The target is a bacterial ArsR family transcriptional regulator.

Target sequence: MLANHPDRDQIQLANVLAALGNPVRLRILATLADGAEHTCGSILPGMAKSTLTHHWRVLRDAGVIRQIIAGREHHLSLRHEDLEARFPGLLPALLAAAGGEGIASPPAP

Starting nanobody, numbered sequentially along the chain: QVQLVESGGGLVQPGGSLRLSCAASGFTSDIIYMAWFRQAPGKEREGVSWLIVPIGRTTYVDSVKDRFTISRHNANNTVYLQMNMLKPEDTAIYYCAANTHIPNIKREENYQYWGQGTQVTVSS

Structure prediction before any mutation:
Amino acid sequence: MLANHPDRDQIQLANVLAALGNPVRLRILATLADGAEHTCGSILPGMAKSTLTHHWRVLRDAGVIRQIIAGREHHLSLRHEDLEARFPGLLPALLAAAGGEGIASPPAP
Amino acid sequence: QVQLVESGGGLVQPGGSLRLSCAASGFTSDIIYMAWFRQAPGKEREGVSWLIVPIGRTTYVDSVKDRFTISRHNANNTVYLQMNMLKPEDTAIYYCAANTHIPNIKREENYQYWGQGTQVTVSS
């Protein structure tokens, strides 16, 4: 068990929705929507590291993402299986809504 | 019940263009990923292009970047692969694939549904 990660059965809807009720955290969600692990430095390039650290800690504590420390790097990924098991269909619906608002648009090259 | 049907393959000269279509039917869950893979004679199947359907994000293998475009028309669950500036090394069977979950989008083994493939031949 990783520290500050709720177990699947401890993930609560209100905490997930509160964590995702923020434009920056919705952009992080969209970045992680490819189902891959991402380093912290690659998620939202150009944003201050301390600001990014705050946001992914909020997502981690709510059970939305998994943070794994490998040496000096932090790897982030969606807890998609846990979220789908707890709230079937929620994650796809949130992604579709975020896409419709343009929040999840990829940054310009 | 669930079907992916590719079309639009054929023979084309180098520098030419083709548009592949993939029609999806029979799905009871929302499609989350759609992708194109290809397999050239004597080679392993490789990913070509990927689409995260709910957010519209596209990615491409480097060898086709700026030449191929994956797109989706919202009303009919059809995904396209526009292939421009075709080269002989693009010759392959092209497969459409889809997934209704959020595993790693690039891993071939994560795709639940596959079409039968359509042949693209680029030859003078």
């Amino acid at each position: 068990m990783l520290a500050n990660h709720p177990d699947r059965d401890q993930i609560q809807l209100a905490n997930v929705l509160a964590a995702l009720g923020n434009p920056v955290r919705l952009r992080i969600l969209a970045t992680l929507a490819d189902g891959a692990e991402h380093t912290c430095g690659s998620i939202l390039p150009g944003m201050a590291k301390s600001t990014l650290t705050h946001h992914w800690r909020v997502l981690r504590d709510a059970g939305v993402i998994r943070q794994i420390i490998a040496g000096r790097e932090h790897h982030l990924s969606l807890r998609h299986e846990d979220l789908e098991a707890r709230f079937p269909g929620l994650l796809p619906a949130l992604l579709a809504a975020a896409g419709g608002e343009g929040i999840a648009s990829p940054p310009a090259p | 019940q669930v079907q992916l049907v590719e079309s639009g393959g054929g023979l084309v000269q180098p520098g030419g263009s083709l548009r592949l279509s993939c029609a999806a039917s029979g799905f009871t869950s929302d499609i989350i990923y759609m992708a194109w893979f290809r397999q050239a004679p004597g080679k392993e199947r490789e990913g070509v292009s990927w689409l995260i359907v709910p957010i519209g994000r596209t990615t491409y293998v480097d060898s086709v970047k700026d030449r191929f475009t994956i797109s989706r028309h919202n009303a009919n669950n059809t995904v396209y692969l526009q292939m421009n500036m075709l080269k002989p090394e693009d010759t392959a069977i092209y497969y459409c694939a889809a997934n209704t979950h959020i595993p790693n989008i690039k891993r071939e083994e994560n795709y639940q549904y596959w079409g039968q493939g359509t042949q693209v031949t680029v030859s003078s």

All structures and binding effects here are computed rather than measured.

Does the I102L variant hold on to the target more tightly than the starting design?

Result: Seemingly not; its predicted grip stays similar. In the binder's CDR3, I102 rests against the target's H80 and L91, and its backbone hydrogen-bonds to H80. Leucine keeps all of this and also reaches target A33 and L95, to no apparent benefit. Either hydrophobic isomer seems to suit this largely nonpolar patch, and the starting sequence remains the working design.

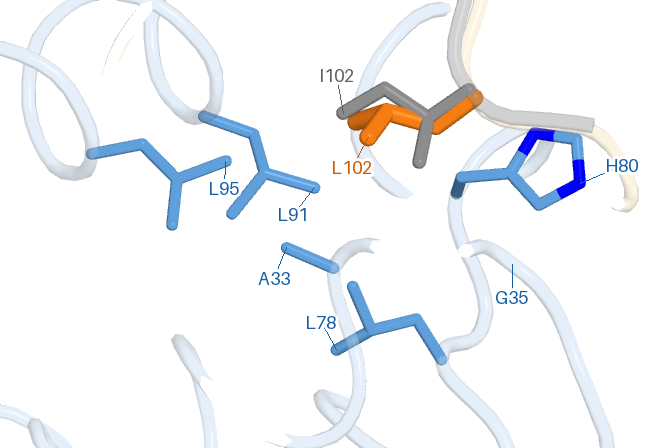
I102L near target A33, H80, L91 and L95, with the old side chain in gray, the new one in orange and target residues in blue. These views use one predicted model apiece and draw its polar contacts as dashes; the discussion ignores those that don't recur across predictions.

Does the I105M variant bind the target less well than the working design?

Result: No, it is predicted to bind about as well. I105, also in CDR3, lies against target D34, and the two are joined by a backbone-to-backbone hydrogen bond. Methionine keeps both interactions, plausibly because the bond needs no particular side chain and the packing can be supplied by either. The working design is unchanged.

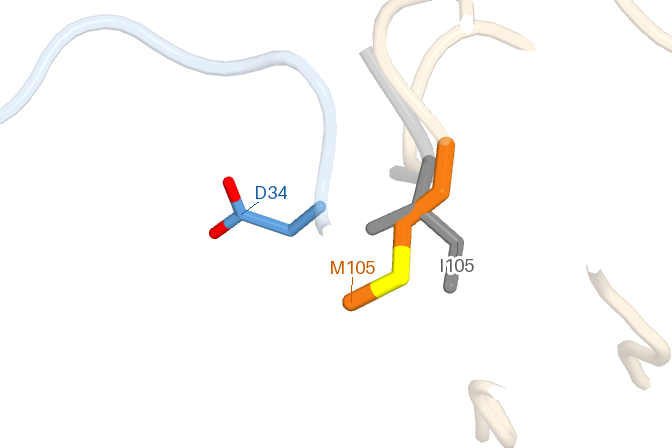
I105M beside target D34.

Consider Y33A. Does it raise, lower, or preserve binding?

Result: It lowers predicted binding sharply. The binder's Y33, in CDR1, leans on target D34 and hydrogen-bonds to the backbone of target A33, D34 and G35, where a helix gives way to a loop. Alanine has neither the reach nor a polar group for that job, which may be why the variant cannot be placed reliably on the target. Tyrosine stays.

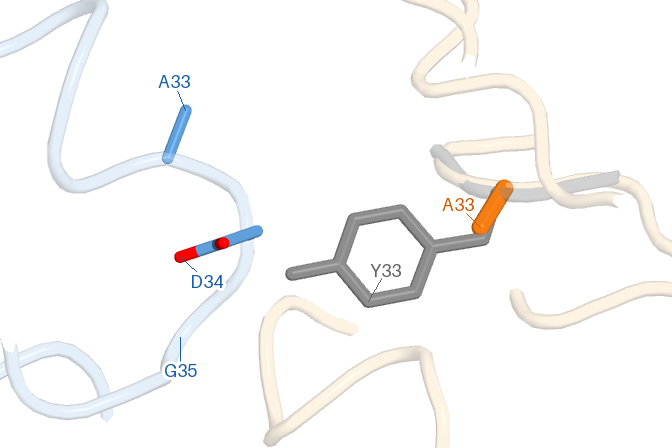
Y33A with target A33, D34 and G35.

Does N104Y raise binding?

Result: It doesn't; modelled binding falls a long way. The binder's N104, in CDR3, sits against A36 in the same target loop. With tyrosine there, no dependable binding arrangement emerges, so we have no new contacts to inspect. Perhaps the ring is too bulky for this spot, or asparagine helps shape CDR3. We keep N104.

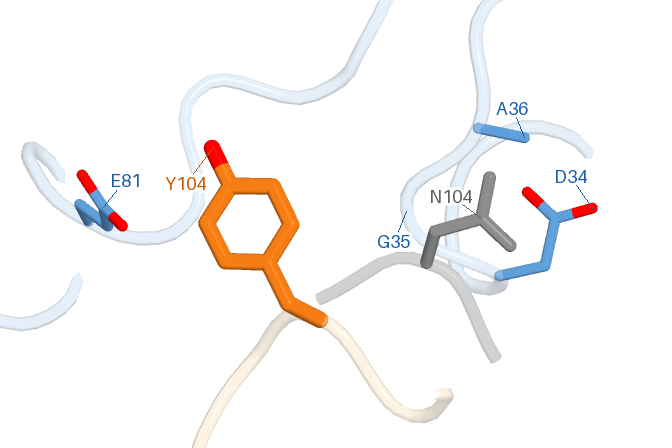
N104Y with target D34, G35, A36 and E81.

Would Y33P strengthen how the binder grips the target?

Result: No, it greatly weakens the predicted grip and leaves the position of the binder uncertain. Proline, like alanine, cannot offer tyrosine's hydrogen bonds to the backbone of target A33 through G35, and it may distort CDR1 as well. The two variants together suggest that this position needs a side chain able to reach that backbone and bond to it. The mutation is dropped.

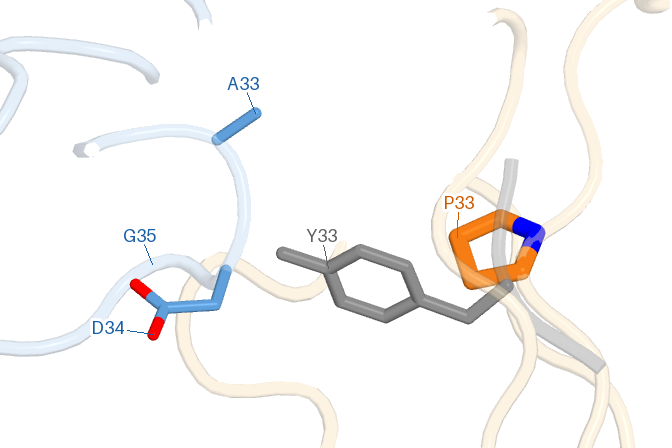
Y33P, laid onto the earlier design's pose, with target A33, D34 and G35.

Should the variant combining I105M and K106Y be considered a downgrade?

Result: No, it is a predicted upgrade. M105 holds target D34 just as isoleucine does. Next door in CDR3, K106 has no lasting contact with the target, whereas Y106 hydrogen-bonds to D34 and lies against both D34 and A36. The binder's I102 also picks up target P92.

Since I105M alone makes little difference, the tyrosine is the likely source of the gain, offering a polar group to the aspartate and a flat face to the loop. Both mutations enter the working design.

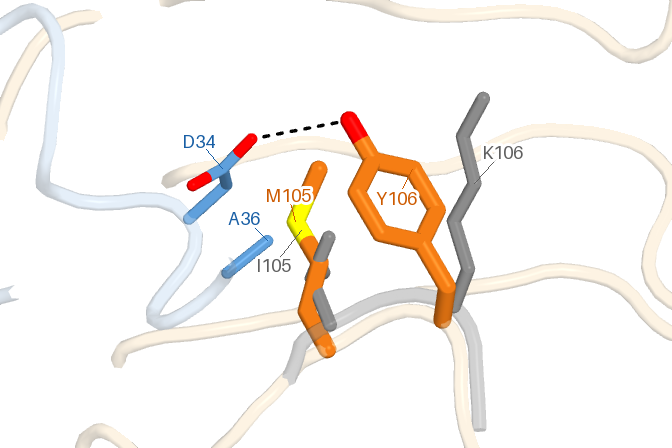
I105M and K106Y with target D34 and A36.

Does the variant with Y33H and T58G hold on to the target more tightly?

Result: Seemingly not; the computed grip is much the same. Histidine keeps the hydrogen bond to the backbone of target A33 but gives up tyrosine's bond and packing with D34. Position 58, in CDR2, makes no steady contact as either threonine or glycine. Elsewhere, the binder's I102 gains target A33, while its I55 loses target A104.

Histidine may succeed where alanine and proline do not because it is still a ring that can donate a hydrogen bond, though we see it only alongside T58G. Neither mutation is kept.

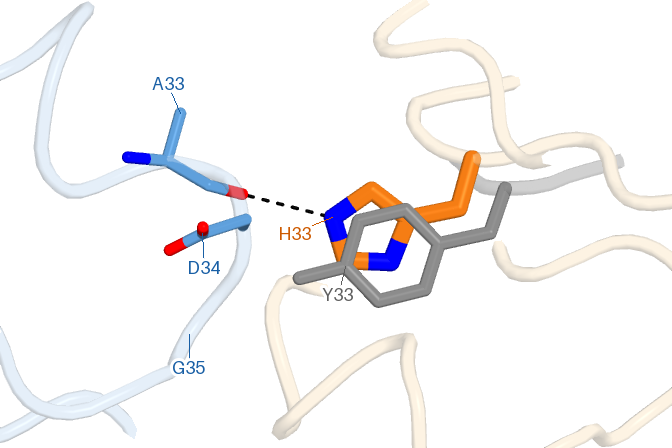
Y33H with target A33, D34 and G35.

Does the variant with N104I and M105F bind less well than the working design?

Result: Yes, far less well by prediction, and no trustworthy complex is obtained. In the working design, the binder's N104 touches target G35 and A36, and M105 is paired with D34. The mutations put a branched hydrophobic residue and a rigid ring against this loop at once. The earlier loss with N104Y casts suspicion on position 104, but phenylalanine could also be responsible. Both are set aside.

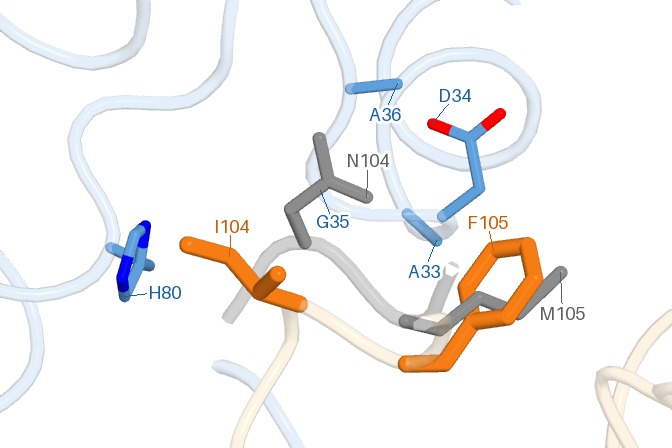
N104I and M105F with target A33, D34, G35, A36 and H80.

Consider Y106R. Does it raise, lower, or preserve binding?

Result: It lowers predicted binding. Tyrosine's hydrogen bond to target D34 and its packing with D34 and A36 disappear, and arginine finds no stable contact in return. We might expect a salt bridge to the aspartate, but neither arginine nor the original lysine settles into one. The site appears to value the ring and its hydroxyl above a positive charge, so Y106 stays.

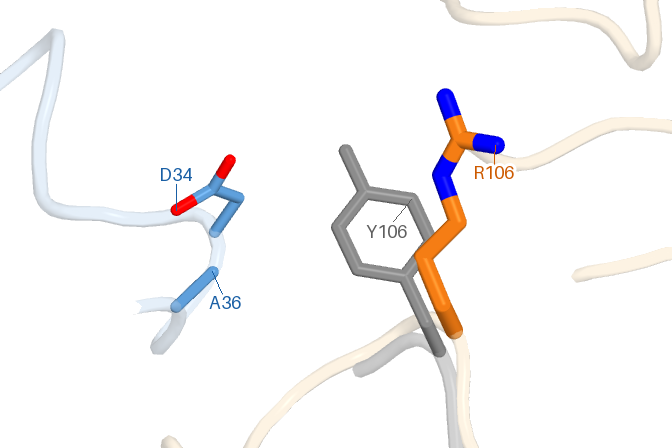
Y106R with target D34 and A36.

Does Y106P raise binding?

Result: It doesn't; predicted binding drops steeply, and the binder has no well-defined place on the target. Proline removes the group that engages target D34 and A36, but lysine and arginine lack those contacts too and fare better. The extra damage may come from proline constraining the backbone right beside M105, whose own backbone bonds to D34. Again we keep tyrosine.

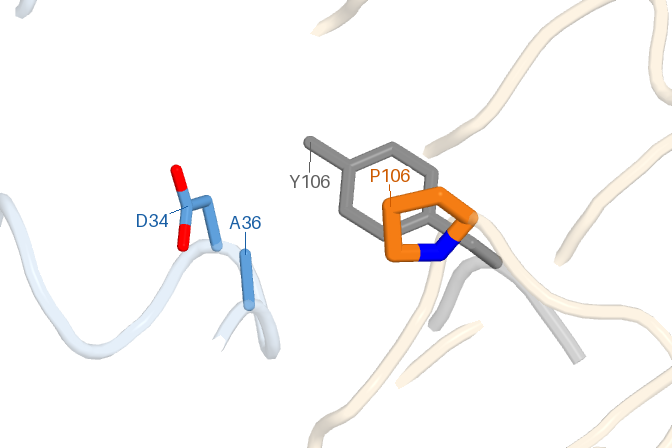
Y106P with target D34 and A36.

Would P54F strengthen how the binder grips the target?

Result: No, it weakens the modelled grip. P54, in CDR2, nestles against L95 and A96 on a target helix. Phenylalanine is larger, yet it touches only A96. A compact ring probably fits this surface better, and proline may also steady the CDR2 turn. It stays in the working design.

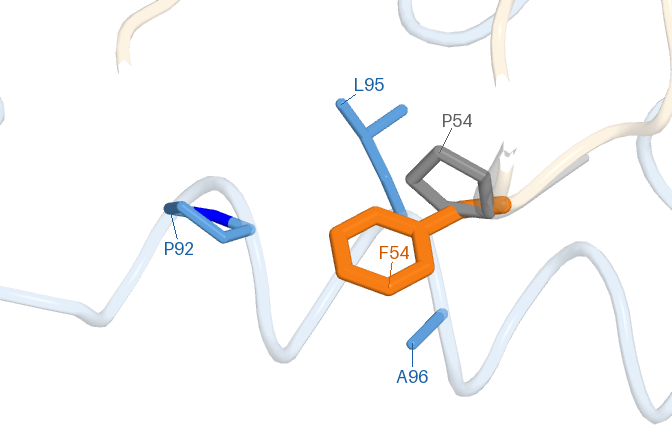
P54F with target P92, L95 and A96.

Should the P103G variant be considered a downgrade?

Result: No, the prediction is an upgrade. Whether proline or glycine, this CDR3 residue only grazes target D34, G35 and H80. The differences lie elsewhere: the binder's I102 gains packing with target L95 but loses its backbone hydrogen bond to H80, and the binder's Y33 loses its bond to the backbone of D34.

These contacts do not clearly explain the improvement. One possibility is that removing proline's constraint lets CDR3 settle more comfortably. P103G joins the working design.

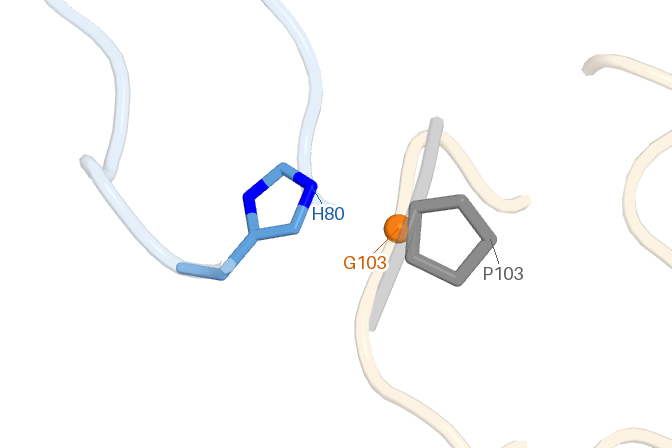
P103G near target H80.

Does the variant with R57Y and M105I hold on to the target more tightly?

Result: Seemingly not; its predicted grip loosens drastically, and no convincing bound arrangement is found. R57, in CDR2, hydrogen-bonds to the backbone of target A30, and tyrosine may be unable to reproduce that long, flexible reach. M105I restores a residue that earlier pairs with target D34 just as methionine does. R57Y is therefore the likelier cause, although this variant does not isolate it. Neither is carried forward.

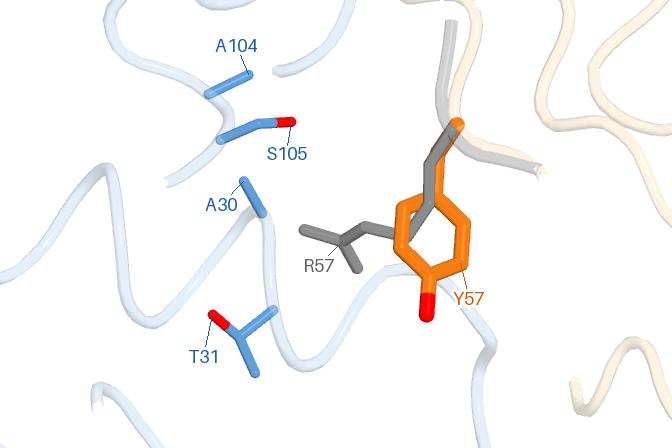
R57Y, laid onto the earlier design's pose, with target A30, T31, A104 and S105.

Does the R57L variant bind less well than the working design?

Result: Yes, it is expected to bind much less well, and its placement on the target is unresolved. This time position 57 changes alone. Leucine is shorter than arginine and has no side-chain donor for the backbone of target A30. That supports the inference that arginine's polar tip anchors CDR2, and R57 is retained.

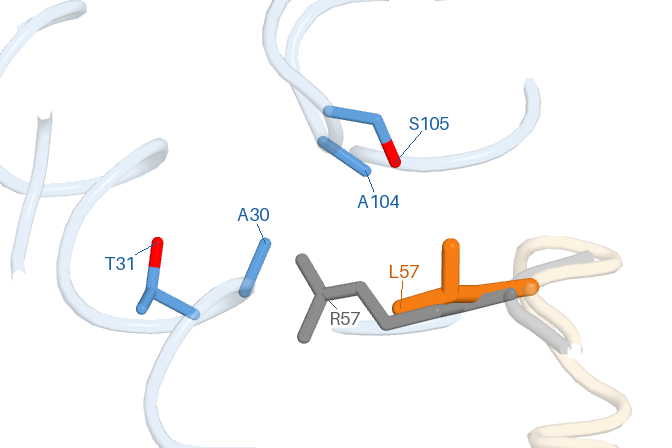
R57L, laid onto the earlier design's pose, with target A30, T31, A104 and S105.

Consider Y33W together with I55V. Does the pair raise, lower, or preserve binding?

Result: It lowers computed binding by a wide margin. Tryptophan still hydrogen-bonds to the backbone of target A33 but no longer lies against D34. In CDR2, I55 touches target A30, L95 and G99, whereas the shorter valine keeps L95 and trades the others for target A104. The binder's R57 also loses its bond to A30, and its I102 loses L95.

A bigger ring or a smaller hydrophobic side chain could each shift the binder, and we cannot divide the blame. Evidently the bond to target A33 is not sufficient by itself. Both mutations are discarded.

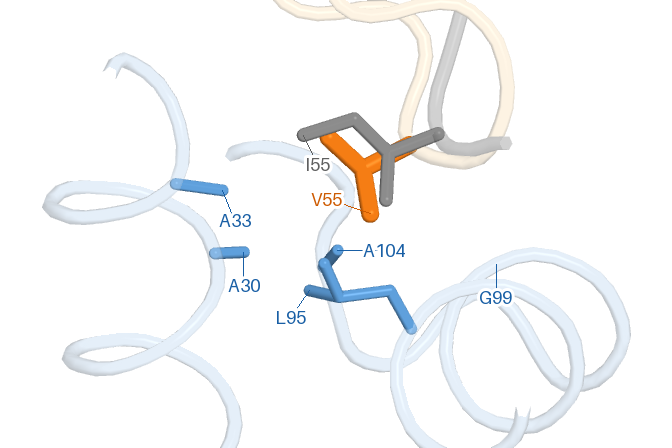
I55V with target A30, A33, L95, G99 and A104.

Does G103R raise binding?

Result: It doesn't; predicted binding is essentially flat. Arginine, like glycine, only brushes target D34, G35 and H80. The binder's I102 regains its backbone hydrogen bond to H80 and lets go of L95. Since so large a residue does about as well as glycine, the earlier gain probably owes more to losing proline than to glycine's small size. The working design keeps G103.

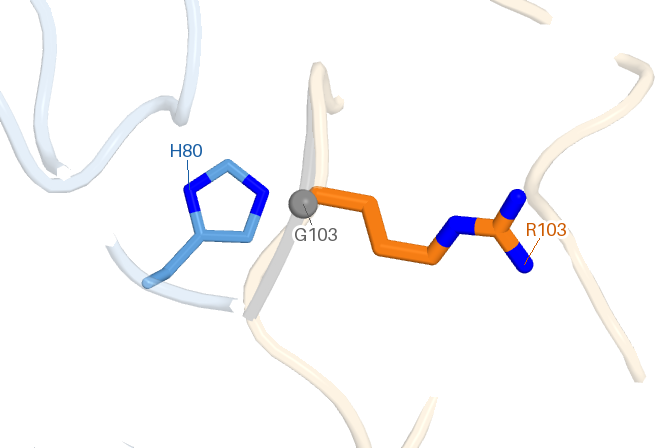
G103R near target H80.

The best design overall carries P103G, I105M and K106Y, all in CDR3. It is predicted to bind far better than the starting nanobody, and its interface is modelled with confidence.

Final sequence: QVQLVESGGGLVQPGGSLRLSCAASGFTSDIIYMAWFRQAPGKEREGVSWLIVPIGRTTYVDSVKDRFTISRHNANNTVYLQMNMLKPEDTAIYYCAANTHIGNMYREENYQYWGQGTQVTVSS

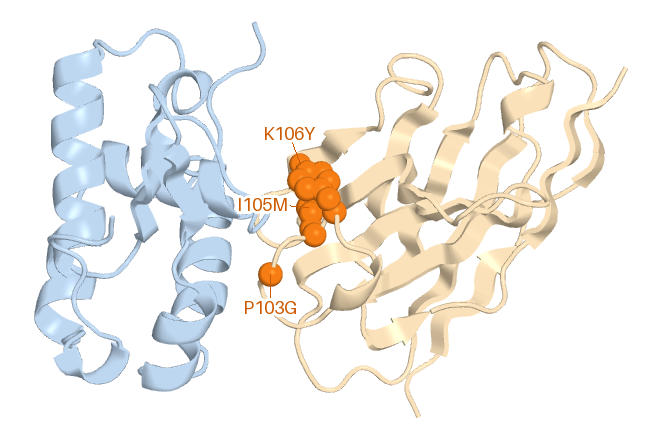
The final complex, with the target in pale blue, the binder in pale orange and the side chains that differ from the start as orange spheres.

What, then, does this target want from a binder? Around its A33 to A36 stretch, the predictions favor hydrogen bonds backed by close packing. That means tyrosine at binder position 106 for target D34 and A36, and a hydrogen-bonding ring at binder position 33, where tyrosine serves and histidine appears tolerable. Asparagine is the favored residue at binder position 104, while methionine or isoleucine at 105 supports the backbone pairing with D34. The binder's I52 adds packing against target A33 and D34.

On the target's helical surface, from L91 to G99, the predictions favor modestly sized nonpolar side chains: the binder's I32, P54 and I55, with isoleucine or leucine at 102. Beside these, they favor arginine at 57 to reach the backbone of target A30.

The predictions argue against proline at binder positions 33, 103 and 106, alanine at 33, leucine at 57, and large rings at 54 and 104. They also give no support to placing a positive charge at 106 merely because an aspartate lies nearby.